# Mutations in a minibinder against a Thiodictyon PqqD family protein

The binder covered a strand and the adjoining helical surface of its target, an HPr-rel-A system PqqD family protein from Thiodictyon. The third strand of the 68-residue minibinder paired with this target strand, and its second helix lay alongside.

Target sequence: MLSSASNRPPLYEVCPADKLVWAHWEADSSLYHRGTGETHLLSPLPTEIVRTLERGPLTLTELAAVLAGVCETPDSADWQDKLGRILGDLMALEIVDRRDDED

Starting binder: SGPARLLPLTKEKAFVVRPSEDYTIITVKAAPMSRGEIERVIRENPGIEVRDASSSAEAYRMARRLLR

In silico complex, binder last:
Amino acid sequence: MLSSASNRPPLYEVCPADKLVWAHWEADSSLYHRGTGETHLLSPLPTEIVRTLERGPLTLTELAAVLAGVCETPDSADWQDKLGRILGDLMALEIVDRRDDED
Amino acid sequence: SGPARLLPLTKEKAFVVRPSEDYTIITVKAAPMSRGEIERVIRENPGIEVRDASSSAEAYRMARRLLR
């Protein structure tokens, strides 16, 4: 009997929700992080990433599929690479966490 | 490039721009960044820009102009 437990991709999740405060001004979203004291101005795609992850943790592949539909774009390798870079930025800002090696 | 030592920032704010062809994130820092912090951020994020502003109001005004 083969186990697939070793094929767990990392999950991405938003930091605790009480840390983030959203505000909209004009066409842009801003996000205040209570833990860092920093304010982030986000263009639409980073905004959609954070809002999607607020609904529950997702792998990169899952996130890419959801957002490809929302953004009406192919779920290509280039699309997934772009989302990975944005997630890296959001992780550096402590807005998103990645869970590796889930047991 | 300049020395790798701590530089004093402006008295007010620094902000970080993560430019991309398809997205932008701009962070207005809560406090001035040290030179070591700036160097780390640039090293870890190729293509990132760190700018300073004389006040919070200027930082947000500049950030709005850069945000697409």

Binding was never measured; all structures and outcomes were computed. Each mutant was made from the working design, the best binder so far, and compared with it.

## Valine 16 to isoleucine, threonine 24 to serine

Binder Val16 had no steady target contact, while the Thr24 backbone hydrogen-bonded to target Ser43. The mutant's predicted hold on the target was firmer, and it became the working design. Ser24 kept those bonds and packed against target Pro46, which binder Tyr23 released. Binder Arg18 gained a salt bridge to target Glu38, while binder Asp22 left target Lys82 and lay near the like-charged Asp89. Neither mutation could be credited alone.

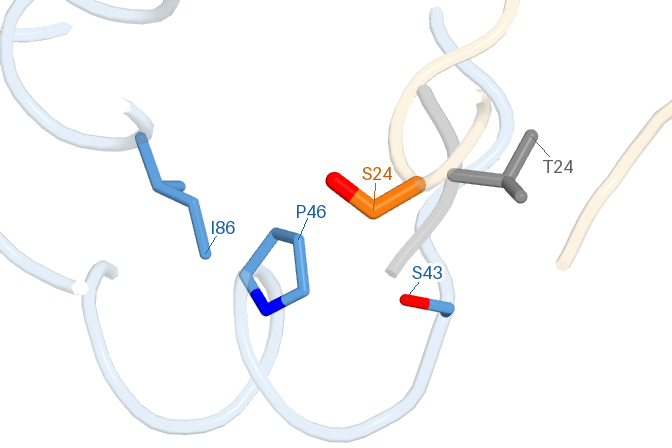
Threonine 24 to serine, with the old side chain gray, the new one orange, and target Ser43, Pro46 and Ile86 blue. The close-ups each come from a single predicted structure, whose polar contacts are dashed; some don't hold up in repeat predictions, and the text doesn't count them.

## Threonine 27 to valine, leucine 67 to tyrosine

Binder Thr27, in the pairing strand, touched target Glu38 and hydrogen-bonded to His40; binder Leu67 rested on target Leu41, Leu42 and Ser43. Predicted association was strongly disfavored, and the mutant could not be placed reliably. Valine lacks the hydroxyl for that hydrogen bond, and tyrosine may have been too bulky.

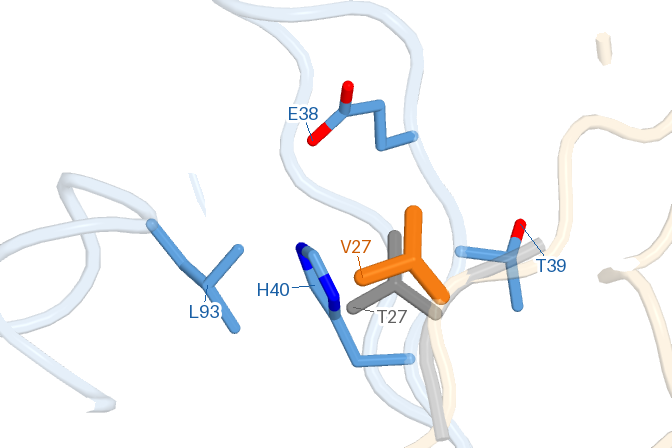
Threonine 27 to valine, beside target Glu38, Thr39, His40 and Leu93.

## Valine 28 to alanine, lysine 29 to glutamine

Binder Val28 paired with the backbone of target Thr39, and binder Lys29 lay against target Glu38. The mutations were a predicted setback for binding. Ala28 kept the pairing, but Gln29 only grazed Glu38, and binder Tyr60 exchanged packing on target Thr39 for a hydrogen bond to the Trp25 backbone. Lost bulk or lost positive charge may have been responsible.

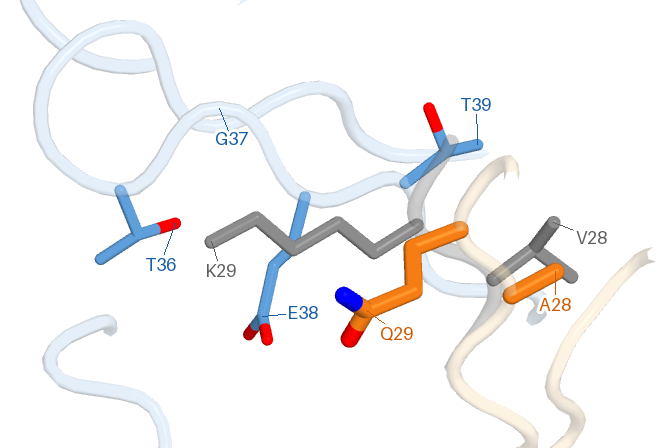
Valine 28 to alanine and lysine 29 to glutamine, beside target Thr36 through Thr39.

## Lysine 11 to glycine, lysine 29 to arginine

Binder Lys11 occupied a loop outside the interface, while Lys29 touched target Glu38. With both mutations, predicted affinity held, and the working design was kept. Arg29 formed a salt bridge with Glu38, suggesting that either positive side chain suited this position.

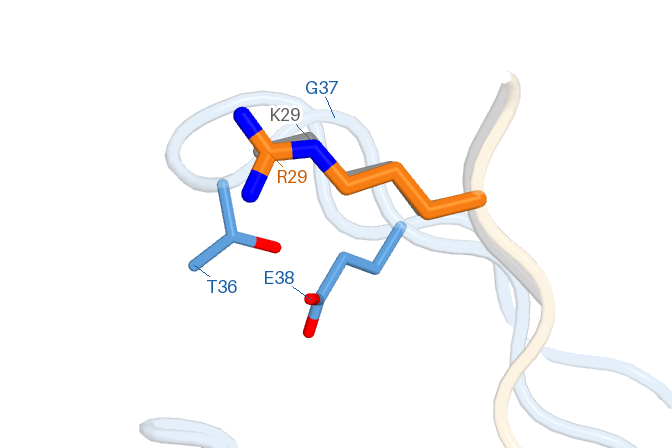
Lysine 29 to arginine, beside target Thr36, Gly37 and Glu38.

## Serine 1 to methionine

The binder's N-terminal Ser1 made no lasting target contact. The mutation was predicted to be beneficial and was carried forward. Met1 made none either, so the contacts left the gain unexplained.

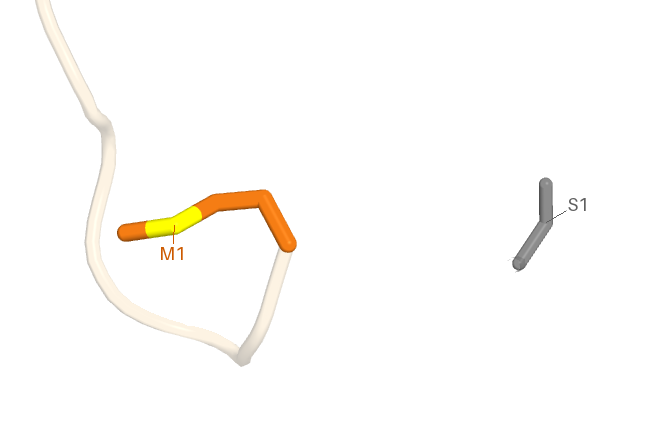
Serine 1 to methionine, with the old binder overlaid on the new pose.

## Methionine 33 to leucine, valine 41 to isoleucine

Neither Met33, in a binder loop, nor Val41, in its first helix, engaged the target. The mutant showed a large loss in predicted affinity. The replacements also stayed off the interface, so altered packing within the binder was one possible cause.

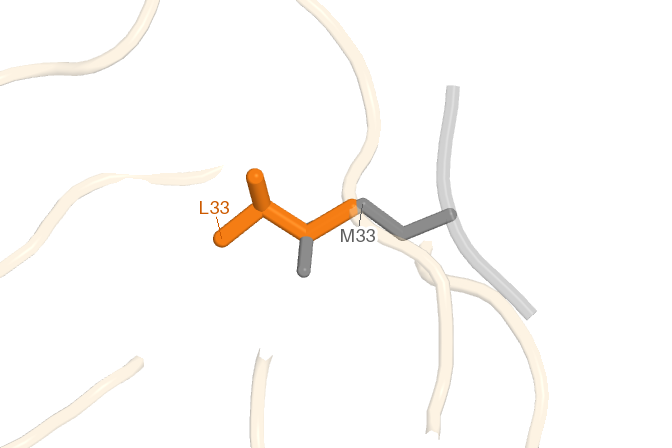
Methionine 33 to leucine, with no target residue nearby.

## Lysine 11 to glutamate, alanine 57 to glutamate

Binder Lys11 and Ala57, the latter in the second helix, lacked steady target contacts. The mutant's modelled hold was looser. Neither glutamate gained a contact, although added negative charge may have been unfavorable toward this acidic target.

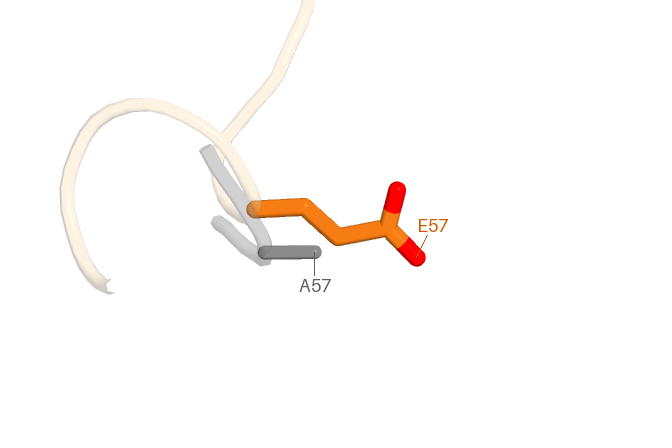
Alanine 57 to glutamate, with no target residue nearby.

## Lysine 13 to leucine, arginine 35 to glutamate

Binder Lys13, in a loop, and Arg35, in the first helix, lay outside the interface. Computed association was strongly disfavored relative to the working design. Neither replacement engaged the target, and the contacts offered no explanation.

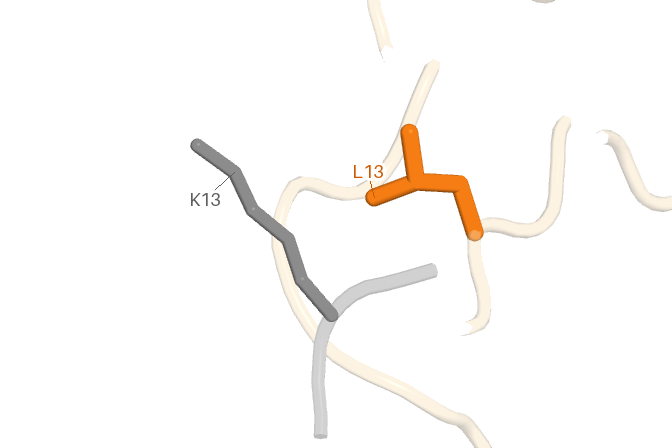
Lysine 13 to leucine, with the old binder overlaid on the new pose.

## Alanine 57 to glutamate

Binder Ala57, which had no target partner, was next mutated alone. This was a predicted setback for binding. Glu57 again made no steady contact, but it sufficed for a loss without Glu11, perhaps through its charge or by crowding the binder's fold.

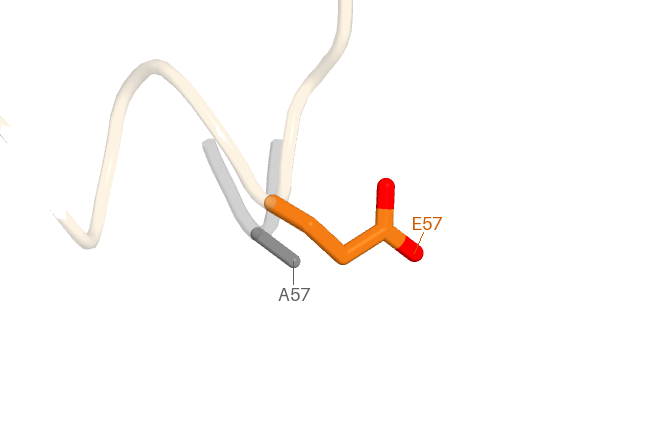
Alanine 57 to glutamate in close-up.

## Valine 41 to isoleucine, arginine 65 to lysine

Val41 and Arg65 sat in the binder's helices without steady target contacts. With these conservative mutations, predicted affinity fell. Neither gained a contact. Ile41 had now appeared in two weakened mutants, though never alone.

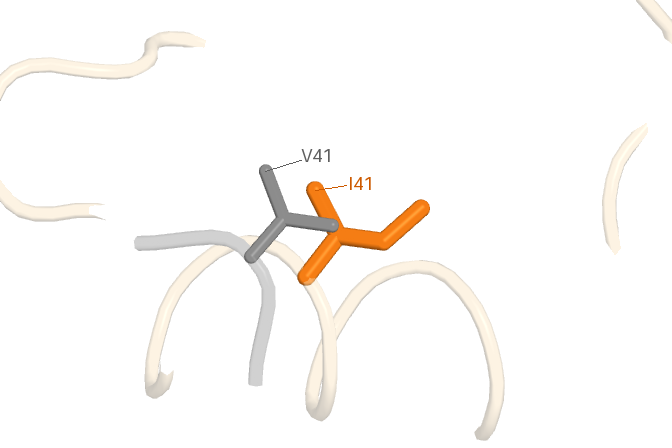
Valine 41 to isoleucine, with no target residue nearby.

## Proline 32 to arginine

Binder Pro32 lay off the interface, in the loop after the pairing strand. The mutation was neutral for predicted binding and was not kept. Arg32 found no target partner, and proline's rigidity appeared dispensable here.

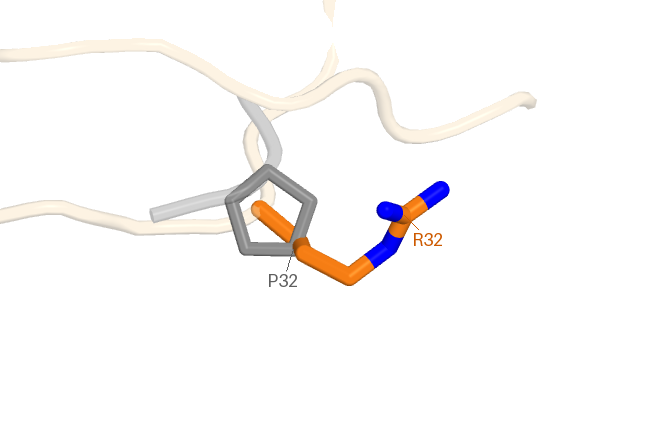
Proline 32 to arginine in close-up.

## Arginine 5 to lysine, methionine 33 to leucine

Neither Arg5, in the binder's first strand, nor Met33 touched the target consistently. The mutant showed a large loss in computed affinity, with no new contact at either position. Both mutants carrying Leu33 had fared very poorly, suggesting, without isolating, a structural role for methionine.

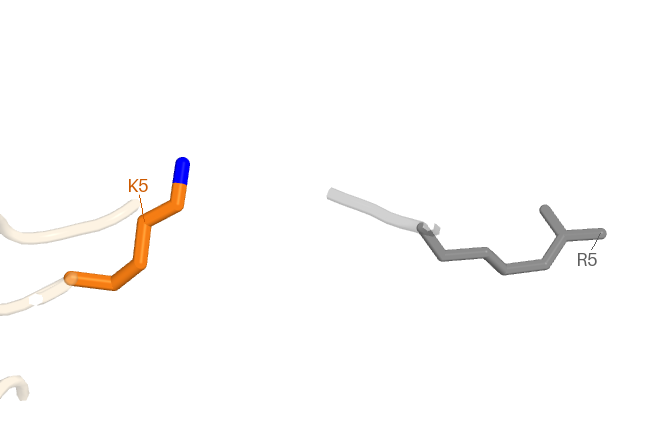
Arginine 5 to lysine, with the old binder overlaid on the new pose.

## Serine 20 to isoleucine, threonine 27 to isoleucine

Binder Ser20, in a loop, brushed target Asp89, while binder Thr27 touched target Glu38 and hydrogen-bonded to His40. The mutant's predicted hold was far looser, and no dependable arrangement of the complex emerged. As with valine, losing the Thr27 hydroxyl was a plausible cause, though a second mutation again confounded it.

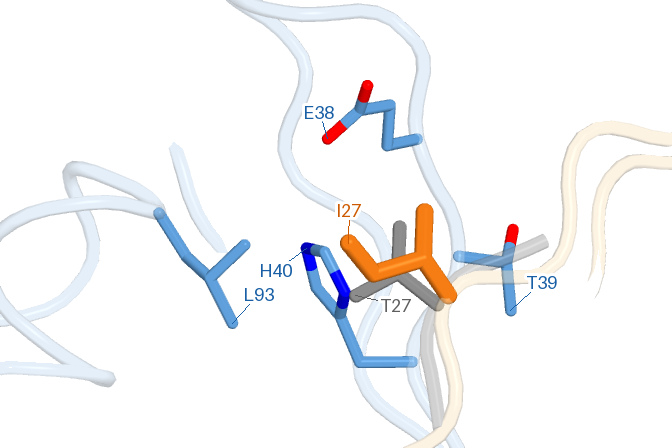
Threonine 27 to isoleucine, beside target Glu38, Thr39, His40 and Leu93.

## Arginine 18 to tyrosine, lysine 29 to histidine

Arg18, in the binder's second strand, formed a salt bridge with target Glu38, which binder Lys29 also touched. Modelled association was disfavored for the mutant. Tyr18 hydrogen-bonded to Glu38, and His29 scarcely reached it. These largely neutral residues probably complemented the carboxylate less well than the positive ones.

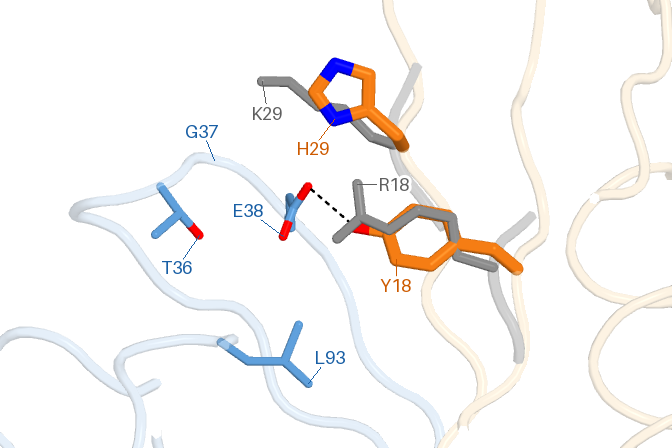
Arginine 18 to tyrosine and lysine 29 to histidine, beside target Thr36, Gly37, Glu38 and Leu93.

## Valine 28 to leucine, arginine 64 to aspartate

Binder Val28 paired with target Thr39, and Arg64, in the binder's second helix, lay against target Trp25. The mutations were a major predicted setback, leaving the binder's placement uncertain. Aspartate may have lost that packing and repelled target Asp28, while leucine generally favors strands less than valine does.

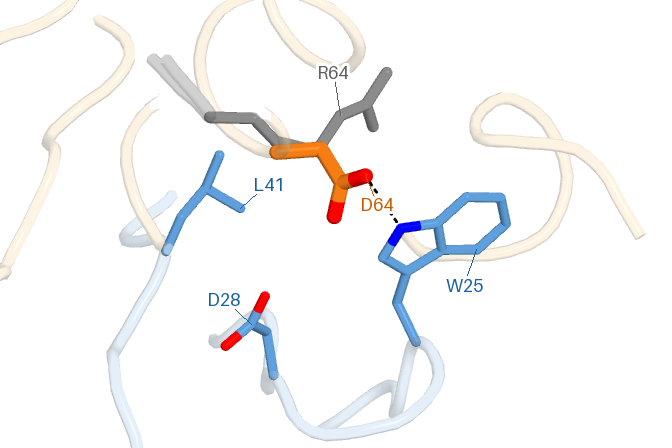
Arginine 64 to aspartate, beside target Trp25, Asp28 and Leu41.

## Proline 8 to isoleucine, arginine 35 to glutamate

Pro8, in the binder's first strand, and Arg35 had no steady target contacts. With both mutations, predicted affinity rose sharply, and the mutant became the working design. Neither replacement engaged the target, but binder Met1 now packed against target Asp89 and Leu93, and binder Ile26 against target Leu41. Replacing proline, which lacks a backbone amide hydrogen, may have regularized the strand. Glu35 had earlier accompanied a large loss, so its contribution remained unclear.

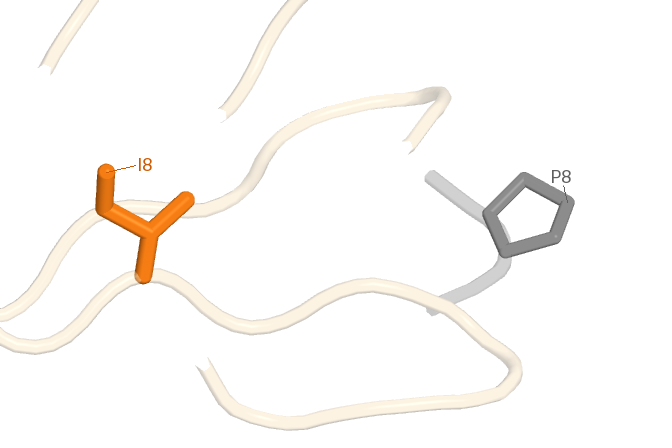
Proline 8 to isoleucine, with the old binder overlaid on the new pose.

## Serine 20 to tyrosine, valine 28 to histidine

Binder Ser20 lightly touched target Asp89, and binder Val28 paired with target Thr39. The mutations were predicted to be highly detrimental. Tyr20 packed against Asp89, and His28 both paired with and packed against Thr39. Other contacts also formed, but binder Arg18 lost its salt bridge to target Glu38, and binder Ser24 left target Pro46. The larger rings may have shifted the binder, at a cost that added contacts did not repay.

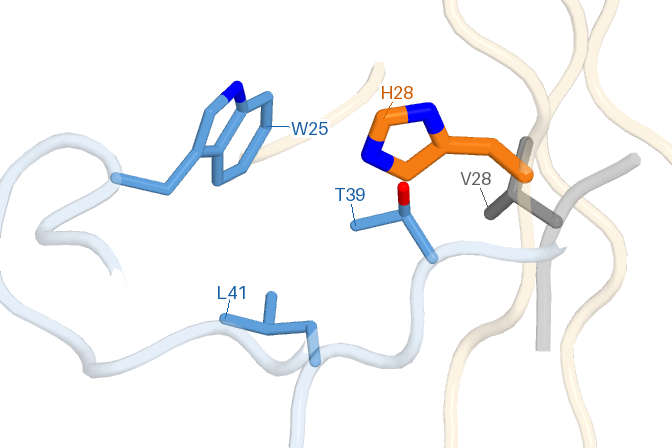
Valine 28 to histidine, beside target Trp25, Thr39 and Leu41.

## The final design and the target's preferences

The best design combined serine 1 to methionine, proline 8 to isoleucine, valine 16 to isoleucine, threonine 24 to serine and arginine 35 to glutamate. Its interface was modelled confidently, and its predicted binding far exceeded that of the starting binder.

Final binder: MGPARLLILTKEKAFIVRPSEDYSIITVKAAPMSEGEIERVIRENPGIEVRDASSSAEAYRMARRLLR

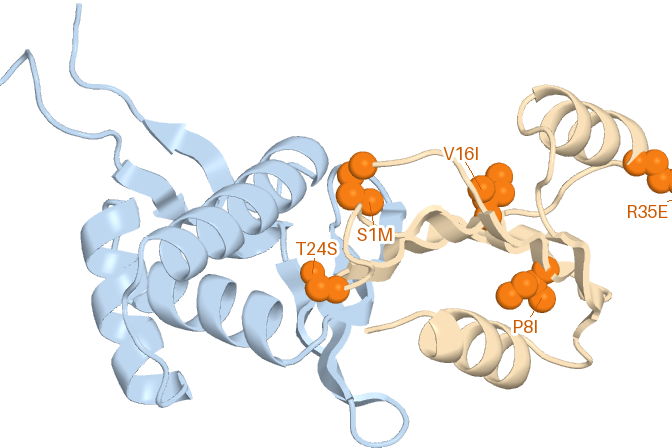
The final complex, with the target pale blue, the binder pale orange and the mutated side chains as orange spheres.

The predictions favored backbone pairing of binder positions 24, 26 and 28 with target Ser43, Leu41 and Thr39. Along this stretch, the best design placed hydrophobic Ile25 against target Leu42, Pro46 and Leu90, hydroxyl-bearing Thr27 at target His40, and valine at position 28. Positive side chains at binder positions 18 and 29 met target Glu38, and binder Arg64 formed a salt bridge with target Asp28. Binder Met1, Tyr60 and Leu67 supplied the surrounding packing.

The predictions disfavored glutamate at binder position 57. In paired mutations, they also disfavored nonpolar residues at 27, replacement of Val28, and loss of positive charge at 18, 29 or 64. Positions outside the interface mattered too: mutants carrying Leu13, Leu33 or Ile41 lost predicted affinity, whereas the largest gain came from two mutations with no steady target contact.